# Nanobody contacts with a Pseudomonas DUF1652 protein

The target is a DUF1652 domain-containing protein from Pseudomonas, or possibly one domain of it: MFLSALELRNIIESSFLPKRCQCSLSPDLTMTVKVYADKQTDHVDLLVTGINAKRLTGSREINDLIAELRSDIQHRAEFRPLHLDRKAI

The starting binder is a nanobody (VHH), numbered sequentially along its chain: QVQLQESGGGLVQAGGSLRLSCAASGTTKFIDTMGWYRQAPGKERELVAGINRGGSTNYADSVKSRFTISRDNAKNTVYLQMNSLKPEDTAVYYCAAQKRFSPNVDYWGQGTQVTVSS

The site spans a helical face of the target, from R55 to D72, a loop at its G50, and its tail, which ends in K87, A88 and I89. The binder meets these with CDR3, CDR1 and part of its framework. Every structure and outcome here comes from computation, and no affinity has been measured. Each round makes one edit to the binder and is compared with the best design so far.

## The tip and base of CDR3

The binder's F101 rests against the target's R55, L56, E61, D64, L65 and E68. What does F101T do?

The modelled interaction gets weaker, and the variant cannot be placed reliably on the target. Threonine is short and partly polar, so it probably cannot replace the ring against the two leucines.

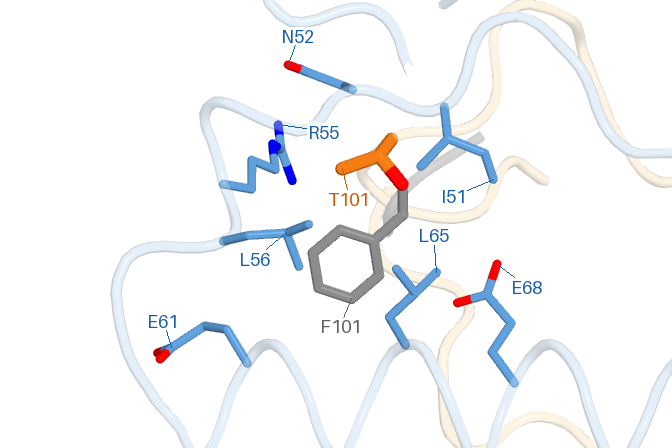
F101T laid onto the earlier design's pose near target R55, L56 and L65, with the old side chain gray, the new one orange and target residues blue. In every panel, a dashed line is a polar contact in that particular model; the text counts only contacts that most of the models share.

At the base of CDR3, A96 only grazes the target's I89. How does A96P fare?

It weakens the modelled interaction and leaves the binding position uncertain. Proline restricts the backbone and removes its amide hydrogen, which may disturb the strand leading into the loop.

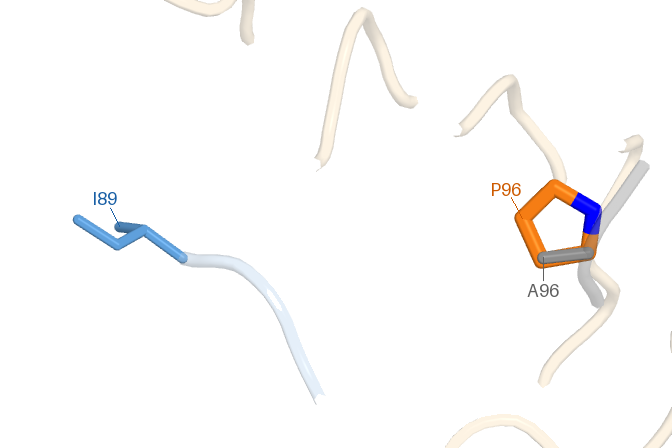
A96P beside the target's I89.

## The target's G50 loop and helical face

The binder's P103 lies against the target's G50. What follows from P103Q?

The modelled interaction stays about the same. Glutamine hydrogen-bonds to the target's T30, touches its T30, G50 and N52, and makes a backbone-to-backbone hydrogen bond with that G50. These additions bring no clear gain, perhaps because a flexible, polar side chain is costly to fix in place. P103 stays.

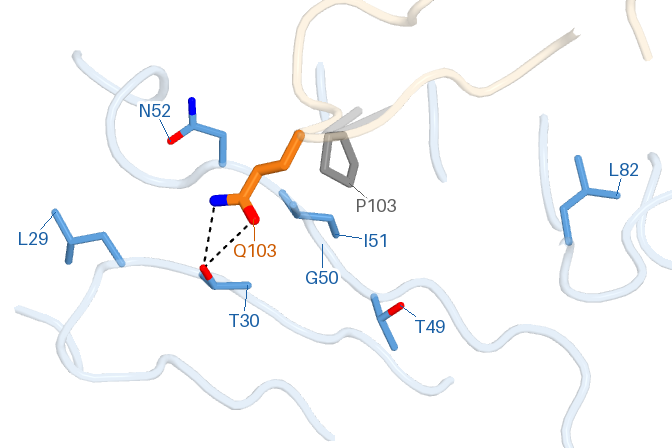
P103Q with the target's T30, G50 and N52.

In CDR1, F30 sits on the target's A67, E68 and S71. What is the effect of F30K?

The modelled interaction weakens, with no dependable placement of the binder. Although the target's E68 offers an opposite charge, lysine probably covers this stretch of helix less well than a flat, nonpolar ring.

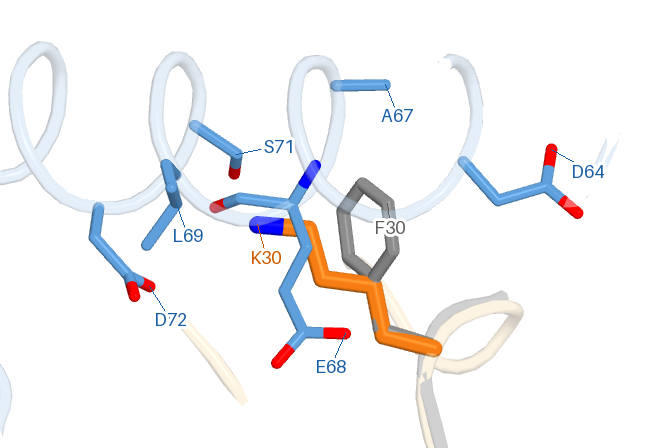
F30K laid onto the earlier design's pose, near the target's A67, E68 and S71.

Back at P103 and its contact with the target's G50, what happens with P103F?

Little changes in the strength of the modelled interaction. The new residue touches the target's T30, G50, I51 and N52 and forms the same backbone bond as glutamine. Elsewhere, the binder's Y37 stops leaning on the target's K87, which may offset the added contact. The starting design remains the best design so far.

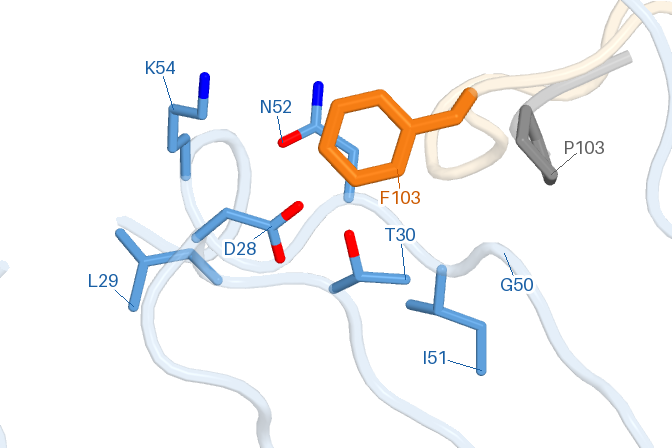
P103F with the target's T30, G50, I51 and N52.

## CDR3 along the tail and helix

The binder's N104 brushes the target's R86, K87 and A88. What comes of N104E?

The modelled interaction gets stronger. Glutamate settles against the target's R86 and forms a salt bridge with it, while the binder's F101 loses contact with the target's R55. A longer, negatively charged side chain plausibly suits this basic stretch of tail. N104E is carried forward.

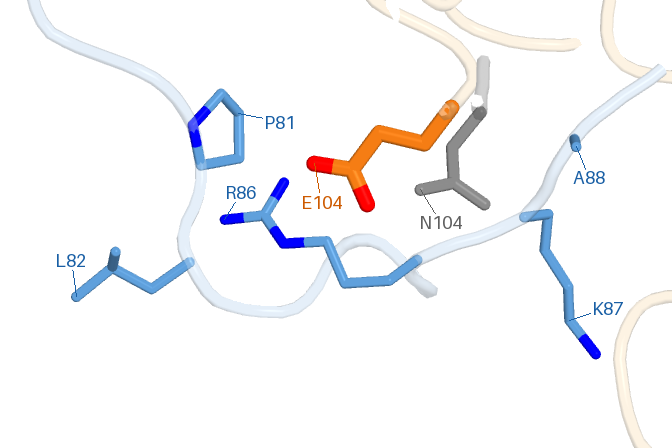
N104E beside the target's R86, K87 and A88.

In this design, R100 has a backbone hydrogen bond to the target's R55 and a salt bridge with its D64. How does R100W compare?

The modelled interaction becomes much weaker, and no trustworthy arrangement emerges. Tryptophan has no charge to pair with the target's D64, and its rigid bulk may fit poorly where arginine can bend.

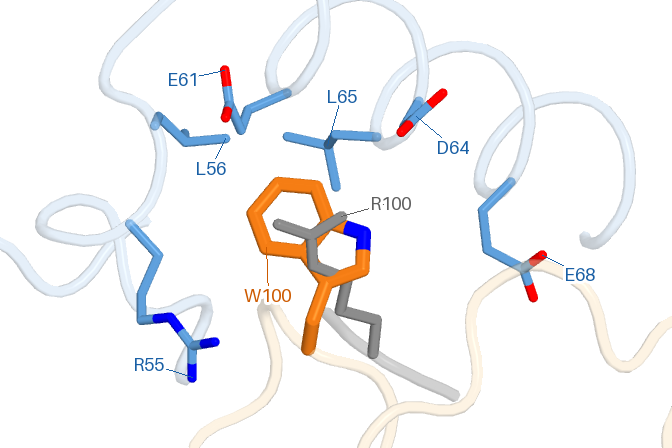
R100W near the target's R55, E61 and D64.

The binder's Q98 hydrogen-bonds to the backbone of the target's I89. What does Q98F do?

It greatly weakens the modelled interaction, leaving the complex poorly defined. A phenyl ring cannot make glutamine's hydrogen bond, so the edit probably removes an anchor for the very end of the target chain.

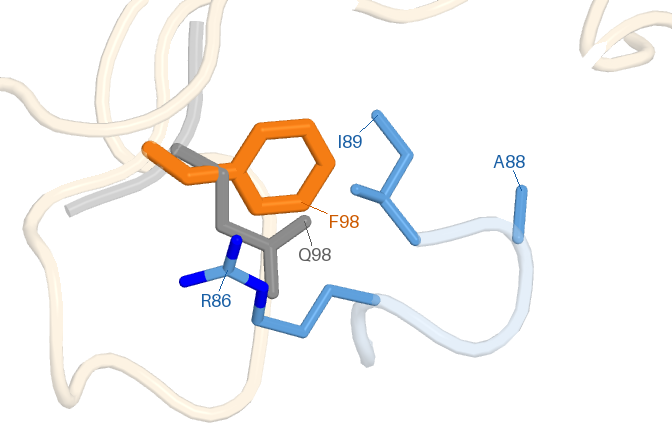
Q98F near the target's R86, A88 and I89.

## CDR1 and the surroundings of the target's I89

F30 still covers the target's A67, E68 and S71. How does F30Y turn out?

The modelled interaction gets weaker, and the binder's position is in doubt. The ring survives, so being aromatic is evidently not enough. The added hydroxyl may lack room or a partner, though no reliable contacts are available to show this.

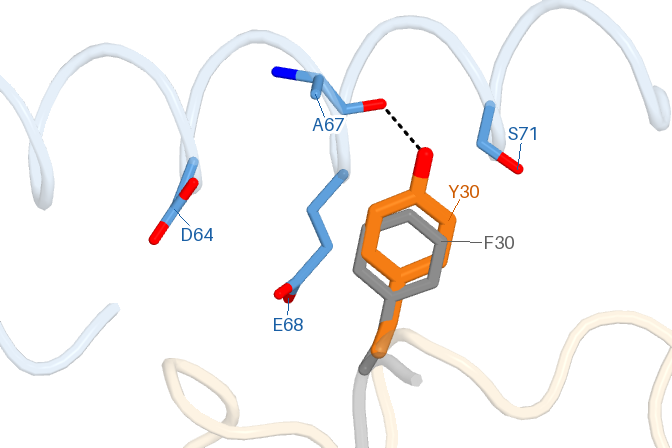
F30Y against the target's A67, E68 and S71.

In the best design so far, A96 nestles against the target's I89. What is the result of A96S?

The modelled interaction is far weaker, with no convincing fit. Serine adds only a hydroxyl, but a polar group may be costly beside a nonpolar isoleucine. As with proline, a modest change in size has a clear penalty.

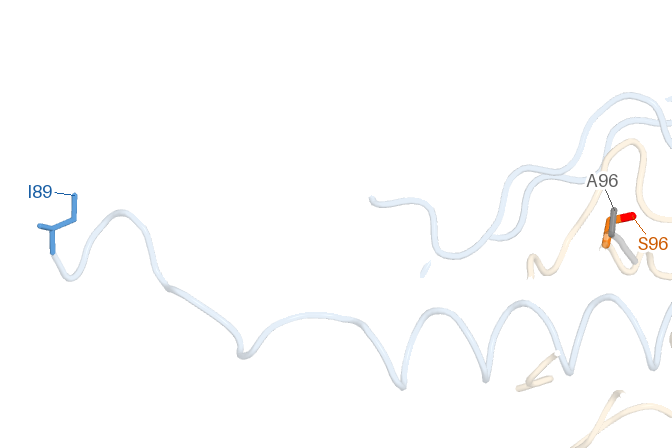
A96S beside the target's I89.

At that same contact between A96 and the target's I89, what does A96L do?

Again the modelled interaction weakens. The binder shifts, and leucine finds no lasting contact with the target. The binder's Y37 and Q98 lose their hydrogen bonds to the backbone of the target's A88 and I89, and its E104 no longer rests on R86. New hydrogen bonds, from binder S102 to target E68 and D72 and from E104 to target T49, do not compensate. Leucine probably crowds out the tail, which suggests that this position needs alanine's small, nonpolar side chain and ordinary backbone.

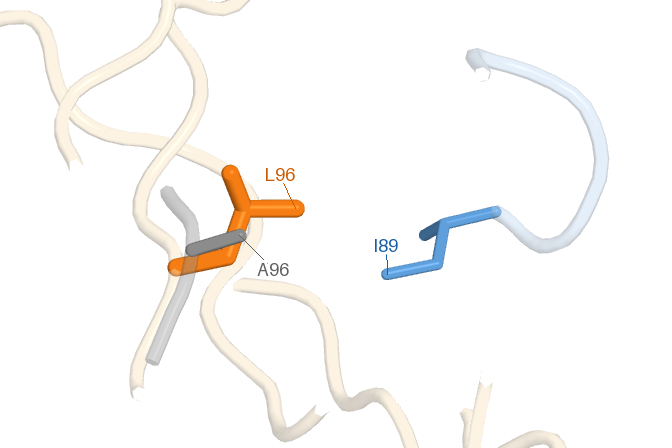
A96L beside the target's I89.

## The length of CDR3 and the start of CDR2

The binder's E104 lies against the target's R86 in a salt bridge. What follows from E104K?

The modelled interaction gets weaker, and the binder cannot be positioned with confidence. Lysine removes the salt bridge and brings positive charge toward the target's R86 and K87. Together with N104E, this suggests that the tail favors an acidic partner here.

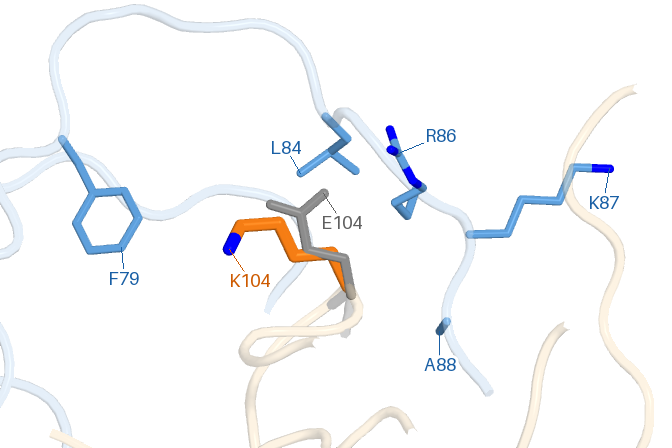
E104K near the target's R86, K87 and A88.

The binder's Y107 has no consistent contact with the target. What happens with Y107Q?

The result is a weaker modelled interaction and an unresolved binding position. The contacts do not explain this. Tyrosine may help support the shape of CDR3.

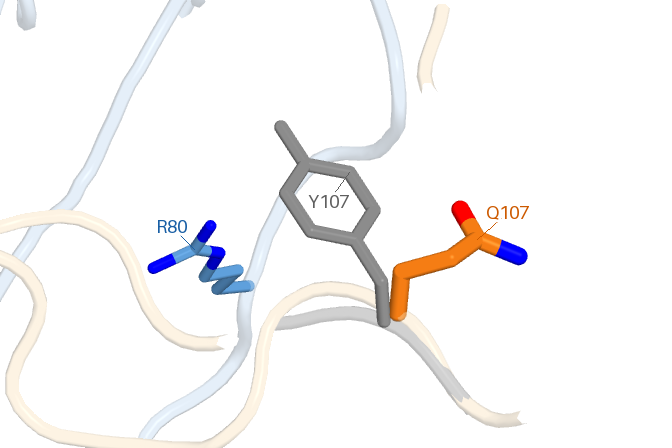
Y107Q near the target's R80.

F101 now touches the target's L56, D64, L65 and E68, and its backbone hydrogen-bonds to E68. How does F101M fare?

The modelled interaction weakens sharply, and the fit becomes unreliable. Methionine is nonpolar and fairly large, but it is flexible and lacks a flat face. Since threonine also loses ground, the pocket seems to favor the ring's shape as well as its nonpolar character.

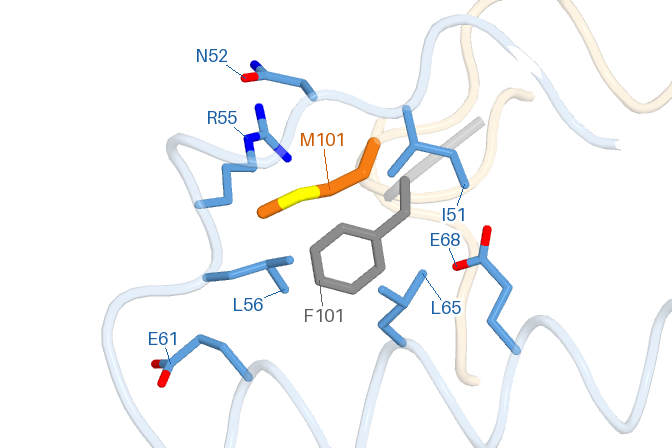
F101M laid onto the earlier design's pose, near the target's L56, L65 and E68.

The binder's own G50, in CDR2, makes only glancing contact with the target's I89. What is the effect of G50D?

It makes the modelled interaction weaker, with no well-supported placement. Aspartate adds bulk and charge where there was no side chain, probably intruding on the space around the isoleucine.

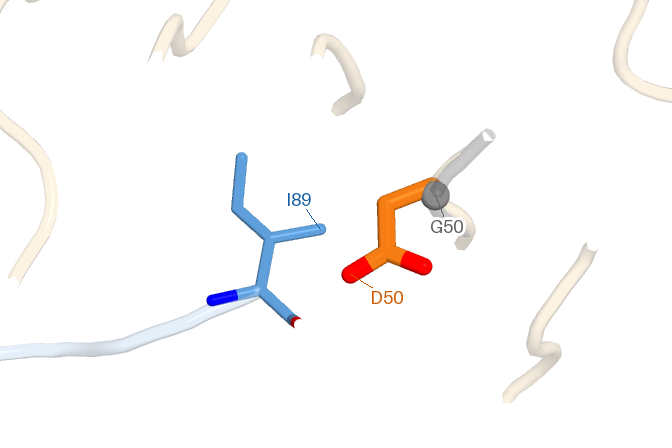
The binder's G50D laid onto the earlier design's pose, near the target's I89.

## The helical face and the neighboring loop

With F30 lying across the target's A67, E68 and S71, what comes of F30L?

The modelled interaction gets weaker, and the arrangement is again uncertain. Leucine keeps the nonpolar character but loses the broad ring. Taken with lysine and tyrosine, it points to a patch that favors phenylalanine's particular shape and lack of polar groups.

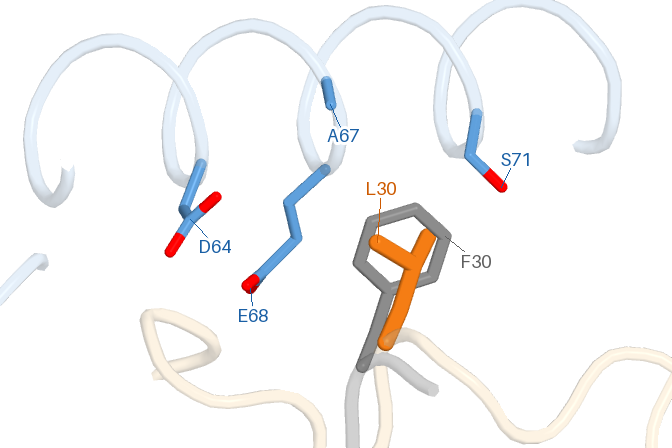
F30L against the target's A67, E68 and S71.

P103 still rests on the target's G50. What does P103V do?

The modelled interaction gets stronger. Valine touches the target's G50 and N52 and forms a backbone-to-backbone hydrogen bond with that G50. The binder's F101 gains a backbone bond with the target's N52 but gives up its contacts with E68, which now forms a salt bridge with binder K99. The binder's T27 reaches the target's H75, while E104 loses its salt bridge with R86.

Replacing proline frees a backbone amide, but glutamine and phenylalanine make the same G50 bond without a clear gain. Compact, branched valine may better suit an extended backbone beside the target's loop. Those other edits were tested without N104E, however, so the comparison is imperfect. P103V joins N104E in the best design so far.

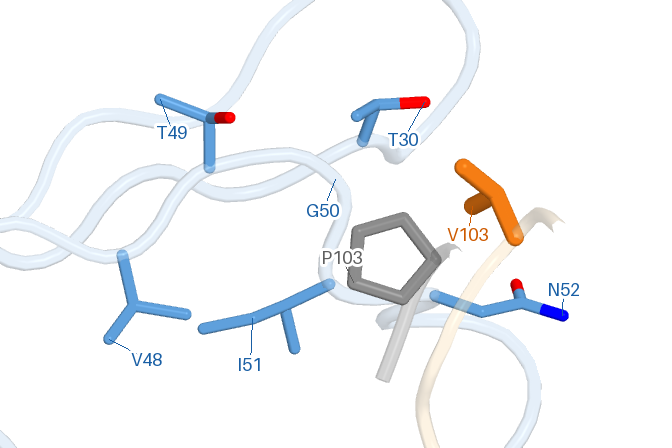
P103V with the target's G50, I51 and N52.

The binder's K99 now lies against the target's E68 and forms a salt bridge with it. How does K99R compare?

The modelled interaction becomes much stronger. Arginine keeps the contact with E68 and forms salt bridges with both E68 and D72, despite approaching the like charge of the target's R80. The binder's E104 also comes to rest on the target's L82 and hydrogen-bonds to H83, including its backbone. Arginine's broad charged group probably spans the two acids better than lysine's single amine, and the new E104 contacts may contribute too. K99R is kept.

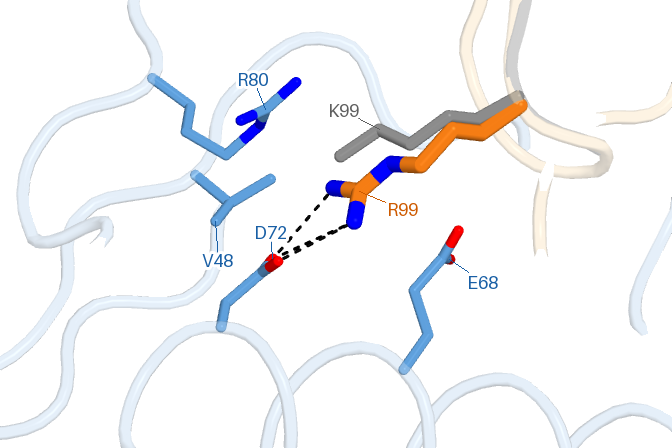
K99R with the target's E68, D72 and R80.

## The whole interface

The best design overall carries K99R + P103V + N104E: QVQLQESGGGLVQAGGSLRLSCAASGTTKFIDTMGWYRQAPGKERELVAGINRGGSTNYADSVKSRFTISRDNAKNTVYLQMNSLKPEDTAVYYCAAQRRFSVEVDYWGQGTQVTVSS

Its modelled interaction is far stronger than that of the starting design, and its interface is predicted with confidence.

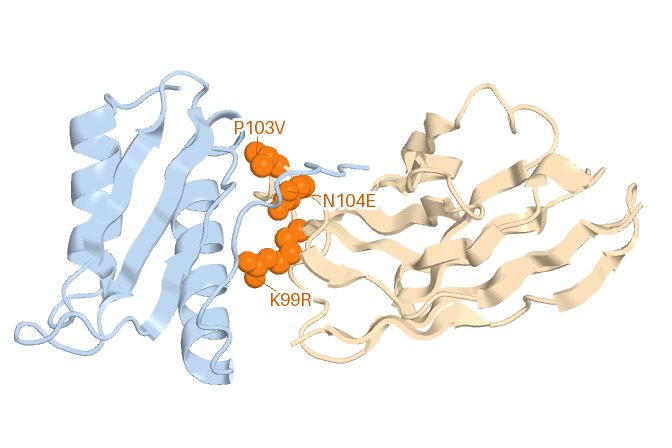
The whole final complex, with the target pale blue, the binder pale orange and the side chains that differ from the start as orange spheres.

On the target's helical face, the predictions favor positive charges alongside two phenylalanines. The binder's R99 pairs with the target's E68 and D72, and R100 with E61 and D64. Binder F101 lies against the target's L56 and L65, while F30 covers A67, E68 and S71. Every replacement tried for either ring weakens the modelled interaction, even tyrosine at position 30, as does tryptophan at position 100.

Beside the target's G50 and N52, the predictions favor valine at binder position 103, with its backbone free to hydrogen-bond. Larger side chains there touch more of the target without a clear predicted benefit. At position 104 they favor glutamate over asparagine or lysine, though its partner changes from the target's R86 to H83 as neighboring residues change.

The target's tail is held by hydrogen bonds from the binder's Y37, R45, Q98 and V105, with the target's I89 tucked against binder T33, L47 and A96. Here the predictions favor keeping glutamine at 98, alanine at 96 and glycine at 50, and avoiding added bulk, polarity or backbone strain around that isoleucine. They also favor keeping Y107, which ends up against the target's R80.